Interviewer: The target is the DNA mimic protein DMP19 C-terminal domain-containing protein from Verrucomicrobiota.

Target sequence: MNVDLAAQRAMDHLAKVGFDHLSESERILAAVWQFAAGVSNNGFAGYYTSRWADLAFYVPAALQQIGAAGLAEIDRQANALFGPDGPSPECKVRASQLQQLGGAVQRKLAALDDRYFDIKEDVDELLGTWFRRLSAAGSR

Starting minibinder: MSKIEKEYKRLLKYIWVSKRYFGYVAPRLEKAFKEFMKEEYGLDIDFDENLDKYLEEFEEIMNS

The predicted pose of the binder on its target:
Amino acid sequence: MNVDLAAQRAMDHLAKVGFDHLSESERILAAVWQFAAGVSNNGFAGYYTSRWADLAFYVPAALQQIGAAGLAEIDRQANALFGPDGPSPECKVRASQLQQLGGAVQRKLAALDDRYFDIKEDVDELLGTWFRRLSAAGSR
Amino acid sequence: MSKIEKEYKRLLKYIWVSKRYFGYVAPRLEKAFKEFMKEEYGLDIDFDENLDKYLEEFEEIMNS
Repeated sequence: MNVDLAAQRAMDHLAKVGFDHLSESERILAAVWQFAAGVSNNGFAGYYTSRWADLAFYVPAALQQIGAAGLAEIDRQANALFGPDGPSPECKVRASQLQQLGGAVQRKLAALDDRYFDIKEDVDELLGTWFRRLSAAGSR
Repeated sequence: MSKIEKEYKRLLKYIWVSKRYFGYVAPRLEKAFKEFMKEEYGLDIDFDENLDKYLEEFEEIMNS
């Protein structure tokens, strides 16, 4: 199965049953795919104000699992800007968190955008490679 | 697959994702795609006129 089709199915299942009822592999697929699409399209600030960041709290762990350690560190630093509790999984709460943090945080997010676009890690290739290993091991 | 073809498919993926899940294509992404097509293929594309074609192309890639 193509990894992008698998990610789409994981996101559809997420919508039906919620994060807590996903398998570990489905959580990784959804979190990484949403992160890559969200930040690539809108930057970190746009990502956090959209539903694409509902899994933001999990993304660093997911990126680490696929071998994207540099992106995991960038995202860890972005999440840390929300304070010790990190970004809320609830979009409305998370948007309010970001608004209350103000312009200094917006500048730090813009700097993290630059690091994201400059990094040499290919998140799409890493996710695809991880998924092929997973598929080979599970015969599914 | 060449580096250029790989990047083309990656941009199509993000166009498709943006449209399907956000309802529009992010301005940053449209700009990046236009610049890529000009730089690598020498094409001045009409993005809005061809958007449906790009979406269909990625669906074919995803389901192949």

All structures and binding changes here are computed predictions, not measurements.

The first candidate has aspartate in place of the binder's Val17 and histidine in place of its Arg20. What happens?

Designer: Both sit in helix 1, where Val17 rests against target Trp33, Ala37 and Trp52, and Arg20 grazes target Gln8. The candidate ranks far lower than the starting design, which remains the parent. No reliable pose emerges. Burying a carboxylate among nonpolar groups is probably costly, though the histidine may contribute.

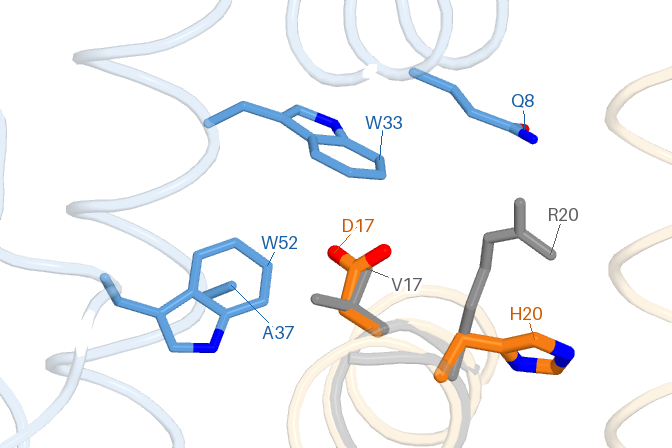
Aspartate and histidine in place of Val17 and Arg20, overlaid on the parent's pose, with old side chains gray, new ones orange, and target Gln8, Trp33, Ala37 and Trp52 blue. These views use one predicted model apiece and draw its polar contacts as dashes; some don't hold up in repeat predictions, and the text doesn't count them.

Interviewer: What about arginine in place of Lys13 and isoleucine in place of Val17?

Designer: Lys13, a turn from Val17, touches target Trp33 and forms salt bridges with Asp4 and Asp124. The calculation strongly favors this pair, which becomes the parent. Arginine keeps those contacts and also lies against Asp124, while isoleucine meets valine's partners, perhaps filling the hydrophobic patch better. Binder Lys9, Ser18 and Tyr21 gain polar links to target Asp4, Asn41 and Asp12, respectively. Neither replacement can take sole credit.

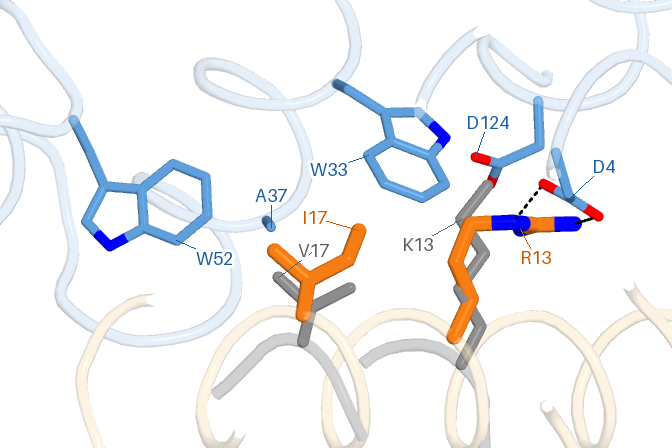
Arginine and isoleucine in place of Lys13 and Val17, with target Asp4, Trp33, Trp52 and Asp124.

Interviewer: And glutamine in place of Leu29, with leucine in place of Met62?

Designer: Leu29 in helix 2 touches target Asn41; Met62 in helix 3 meets target Asn2, Asp4, Leu5 and Gln8. The candidate ranks lower. Both new residues keep those partners, so their contacts don't explain it, although binder Ser18 loses its hydrogen bond.

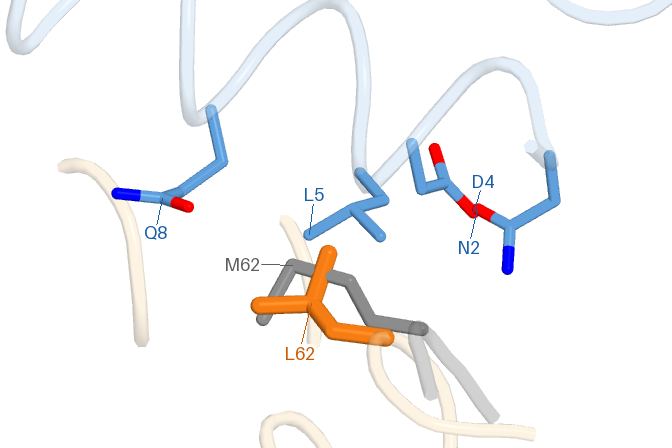
Leucine in place of Met62, with target Asn2, Asp4, Leu5 and Gln8.

Interviewer: Asparagine in place of Arg10 and glutamate in place of Arg28?

Designer: Arg10 in helix 1 leans on target Asp124, and Arg28 in helix 2 on target Phe117. This is expected to hurt considerably. Asparagine only brushes Asp124, and glutamate leaves Phe117 to skim target Asn41. Lost packing and less positive charge facing an acidic surface could both matter.

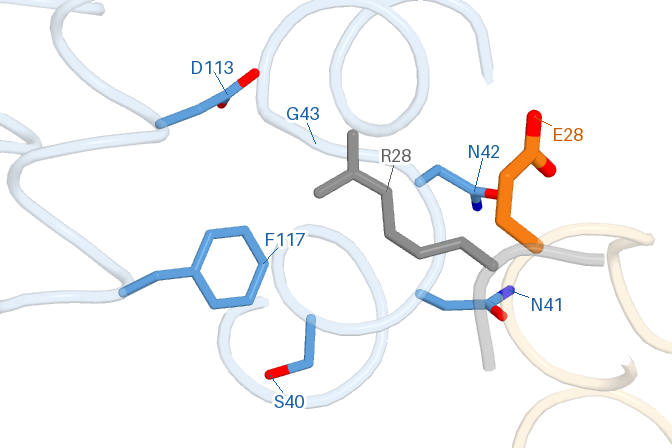
Glutamate in place of Arg28, with target Asn41, Asp113 and Phe117.

Interviewer: How about asparagine in place of Phe22 and tyrosine in place of Asn63?

Designer: Phe22 in helix 1 covers target Ser50 and Trp52, while Asn63 in helix 3 hardly reaches target Asn2 and Leu5. The pair is strongly disfavored. Asparagine retains only Trp52, and tyrosine settles against Leu5. That gain may not repay losing an aromatic ring beside the tryptophan.

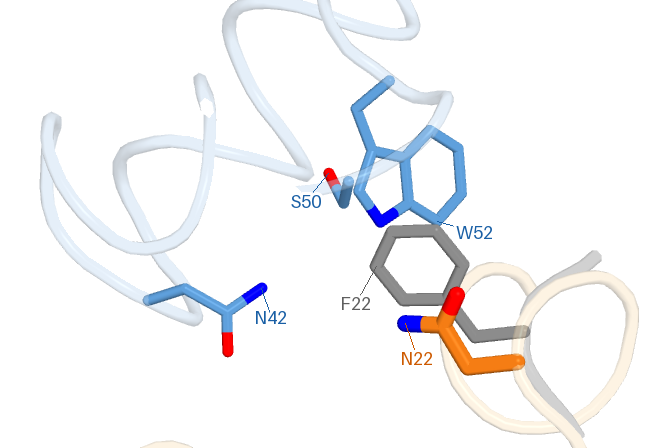
Asparagine in place of Phe22, with target Ser50 and Trp52.

Interviewer: Lysine in place of Arg13 and threonine in place of Ser18?

Designer: Arg13 bridges target Asp4 and Asp124, and Ser18, along the same helix, hydrogen-bonds to target Asn41. This ranks below the parent. Lysine keeps both salt bridges but not the packing against Asp124, and threonine trades the hydrogen bond for contact with target Trp52. Either loss might be responsible.

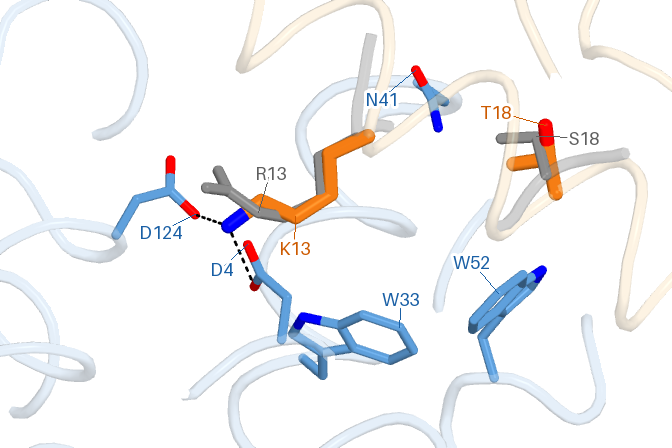
Lysine and threonine in place of Arg13 and Ser18, with target Asp4, Asn41, Trp52 and Asp124.

Interviewer: What of aspartate in place of Ala26 and arginine in place of Asn63?

Designer: Ala26, in a loop, sits against target Asn41; Asn63 is peripheral. The replacements are predicted to destabilize the complex greatly. Aspartate scarcely reaches target Asn41 and Asn42, arginine finds no lasting partner, and binder Tyr14 loses its hydrogen bond to target Asp124. A charge may fit poorly where alanine's methyl group sat.

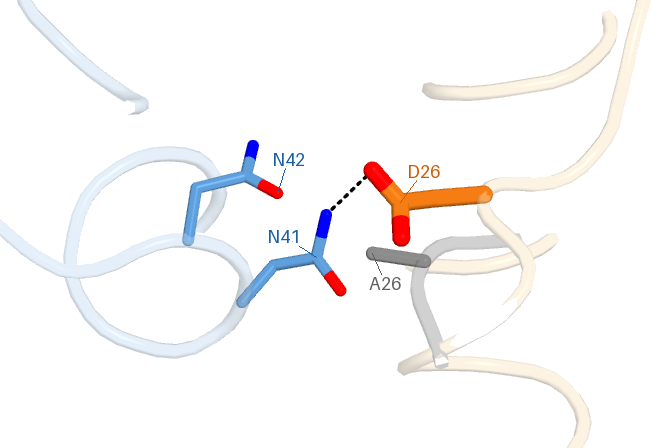
Aspartate in place of Ala26, with target Asn41 and Asn42.

Interviewer: Arginine in place of Lys9 and phenylalanine in place of Tyr21?

Designer: In helix 1, Lys9 pairs with target Asp4, while Tyr21 touches target Met11 and Trp52 and hydrogen-bonds to Asp12. The candidate ranks far lower and has no dependable pose. Arginine preserves the charge, so the missing tyrosine hydroxyl is the likelier cause, though it isn't isolated.

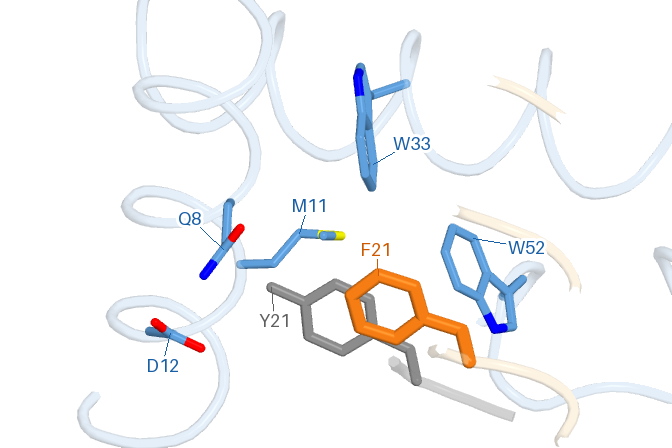
Phenylalanine in place of Tyr21, with target Met11, Asp12 and Trp52.

Interviewer: And methionine in place of Lys6, with glutamate in place of Tyr21?

Designer: Lys6, early in helix 1, forms a salt bridge with target Glu125, and Tyr21 bonds to target Asp12. The calculation heavily disfavors this, leaving the binder's placement uncertain. Methionine cannot form a salt bridge, and glutamate would plausibly repel Asp12.

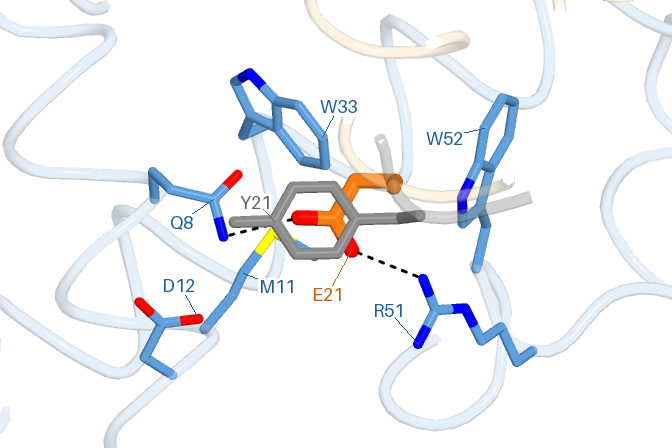
Glutamate in place of Tyr21, with target Met11, Asp12, Arg51 and Trp52.

Interviewer: Serine in place of Arg10 and tyrosine in place of Trp16?

Designer: Arg10 lies against target Asp124, and Trp16, also in helix 1, against target Gln8 and Trp33. The pair is expected to help and is carried forward. Serine hydrogen-bonds to Asp124 and tyrosine to Gln8. Hydroxyls may suit these polar partners better than bulk does, though their separate effects are unknown.

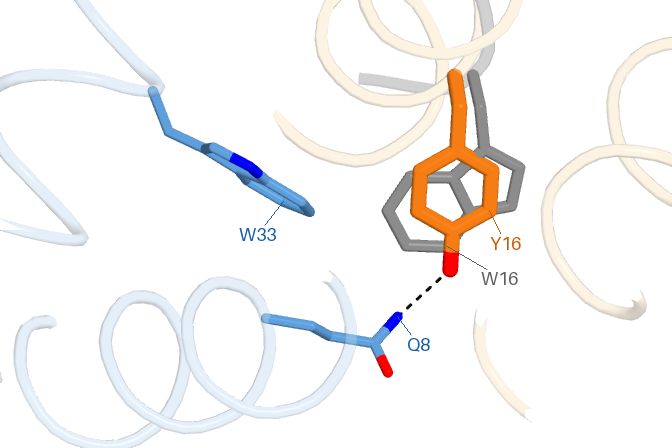
Tyrosine in place of Trp16, with target Gln8 and Trp33.

Interviewer: What about lysine in place of Arg13 and tyrosine in place of Phe22?

Designer: Arg13 engages target Asp4, Trp33 and Asp124; Phe22 now touches target Arg51 and Trp52. This ranks far below the new parent. Yet lysine keeps all three partners, and tyrosine exchanges Arg51 for a hydrogen bond to target Ser50. The contacts don't account for so large a drop.

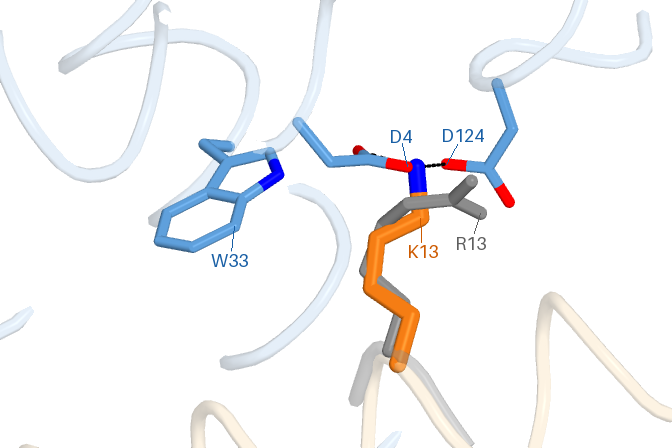
Lysine in place of Arg13, with target Asp4, Trp33 and Asp124.

Interviewer: Proline in place of Arg13 and lysine in place of Leu29?

Designer: Arg13 holds the two target aspartates, and Leu29 meets target Asn41. A large destabilization is predicted, without a trustworthy pose. Proline removes the charge and lacks a backbone amide hydrogen, so it probably disrupts helix 1 as well. The lysine's share is unclear.

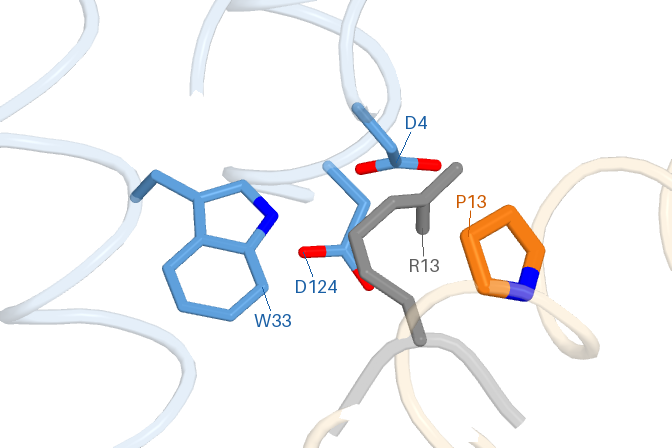
Proline in place of Arg13, with target Asp4, Trp33 and Asp124.

Interviewer: Isoleucine in place of Tyr14 and lysine in place of Tyr16?

Designer: Tyr14 in helix 1 spans target Ala36, Ala37 and Ser40 and hydrogen-bonds to Asp124; Tyr16 bonds to target Gln8. The candidate is strongly disfavored, and its pose is unresolved. Branched isoleucine may fit badly, or lysine may be a poor substitute for the ring beside Gln8.

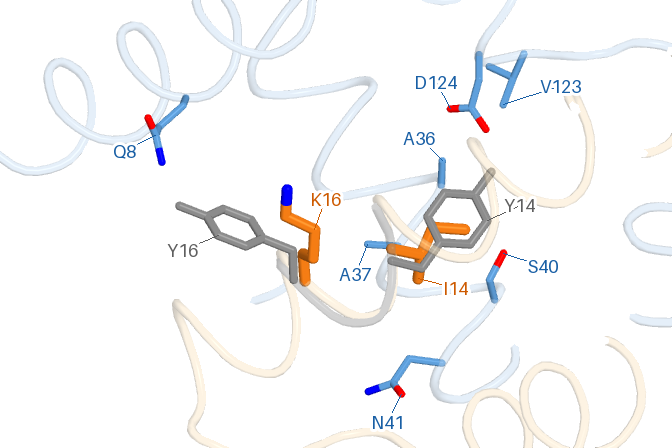
Isoleucine and lysine in place of Tyr14 and Tyr16, overlaid on the parent's pose, with target Gln8, Ala37, Ser40 and Asp124.

Interviewer: And alanine in place of Tyr14, with lysine in place of Glu60?

Designer: Tyr14 has those same contacts, while Glu60 in helix 3 has no steady partner. This ranks higher and becomes the parent. Alanine nestles against target Asn41 and Trp52. Binder Ser10 switches from target Asp124 to Asn41, binder Lys9 takes over target Asp4 from Arg13, and binder Lys6 pairs with target Asp122. The smaller side chain seemingly lets the helix reseat. The new lysine makes no lasting contact, but its charge could complement the acidic target.

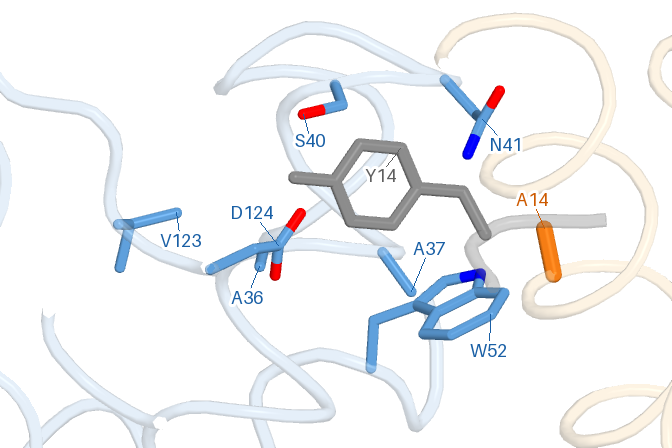
Alanine in place of Tyr14, with target Ala37, Asn41, Trp52 and Asp124.

Interviewer: Tryptophan in place of Tyr21 and glutamine in place of Ser64?

Designer: Tyr21 now hydrogen-bonds to target Gln8 and Asp12, touches Met11, and bonds through its backbone to target Arg51. Ser64, at the binder's end, grazes target Asn2. The pair is expected to hurt badly, and no clear pose results. Tryptophan probably cannot reproduce the geometry of that network.

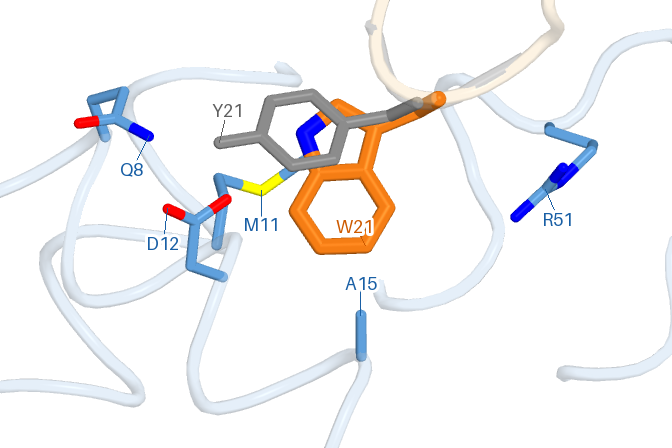
Tryptophan in place of Tyr21, overlaid on the parent's pose, with target Gln8, Met11, Asp12 and Arg51.

Interviewer: How about arginine in place of Tyr21 and asparagine in place of Ile61?

Designer: Tyr21 holds that network, and Ile61 in helix 3 makes a backbone hydrogen bond to target Asn2. The candidate ranks much lower, with no reliable placement. Flexible arginine may not match a rigid ring and hydroxyl, and asparagine could weaken helix 3.

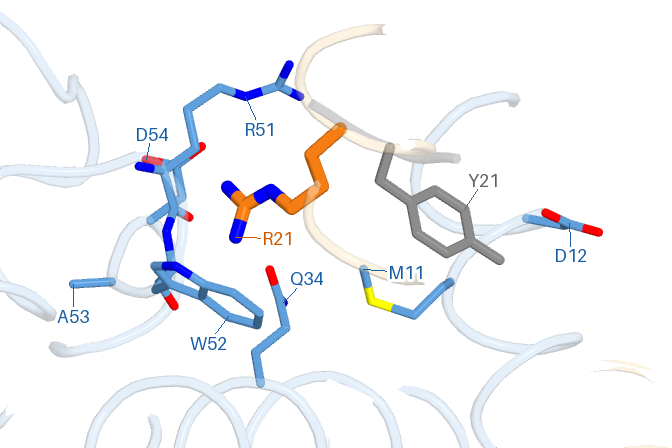
Arginine in place of Tyr21, overlaid on the parent's pose, with target Met11, Asp12, Arg51 and Trp52.

Interviewer: Lysine in place of both Ser10 and Arg13?

Designer: Ser10 hydrogen-bonds to target Asn41; Arg13 lies on target Trp33 and Ala37 and pairs with Asp124. The calculation strongly disfavors this. Binder Lys10 merely brushes target Asp122 and Asp124. Although binder Lys13 bridges target Asp4 and Asp124, neighboring Ala14 loses both its contacts, suggesting that the reseated arrangement is undone.

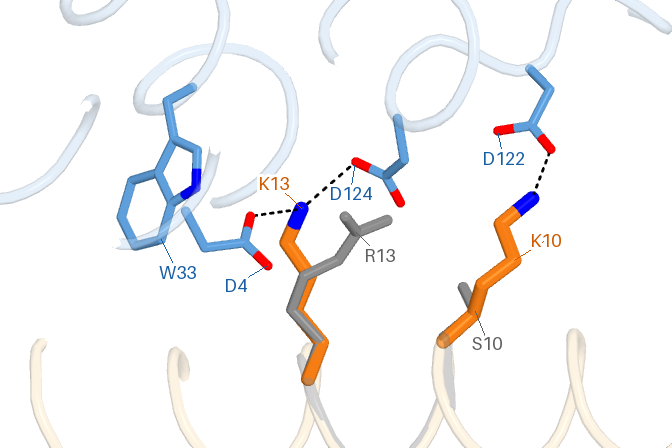
Lysines in place of Ser10 and Arg13, with the parent overlaid on the new pose beside target Asp4, Trp33, Asp122 and Asp124.

Interviewer: Histidine in place of Arg13 and alanine in place of Tyr21?

Designer: Arg13 pairs with target Asp124, and Tyr21 bonds to target Gln8 and Asp12. This is predicted to destabilize the complex severely, and no pose is convincing. Histidine is mostly neutral and alanine has neither ring nor hydroxyl, so both sites probably suffer.

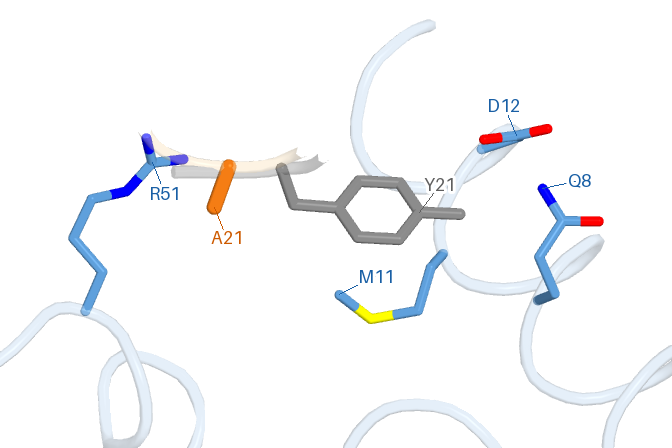
Alanine in place of Tyr21, overlaid on the parent's pose, with target Gln8, Met11, Asp12 and Arg51.

Interviewer: Which design is best overall?

Designer: The current parent, carrying Ser10, Arg13, Ala14, Tyr16, Ile17 and Lys60. It ranks far higher than the start, and its interface is confidently predicted.

Its sequence: MSKIEKEYKSLLRAIYISKRYFGYVAPRLEKAFKEFMKEEYGLDIDFDENLDKYLEEFEKIMNS

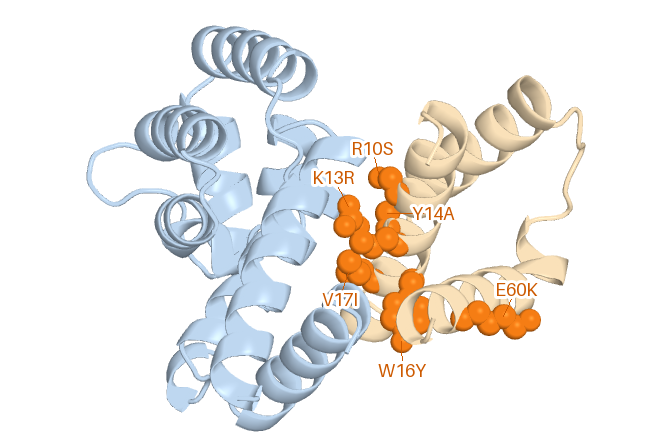
The whole final complex, with the target pale blue, the binder pale orange and side chains that differ from the start as orange spheres.

Interviewer: What does this target want from a binder?

Designer: The predictions favor a helix with positive charges along the target's acidic residues: binder Lys6, Lys9 and Arg13 meet target Asp122, Asp4 and Asp124, and binder Arg20 meets target Asp12. They favor nonpolar side chains around target Trp33 and Trp52, supplied by binder Ile17 and Phe22, with Phe58 and Met62 from helix 3. Small residues at binder positions 10 and 14 appear to suit target Asn41, while tyrosines at 16 and 21 engage target Gln8, the latter also bonding to Asp12.

Because replacements come in pairs, single-position lessons are inferences. Still, every candidate that gives up binder Tyr21 or Arg13 ranks lower, even with a similar side chain. The predictions also argue against acidic residues at binder positions 17, 21, 26 and 28, polar groups at 22, and proline within the main binding helix.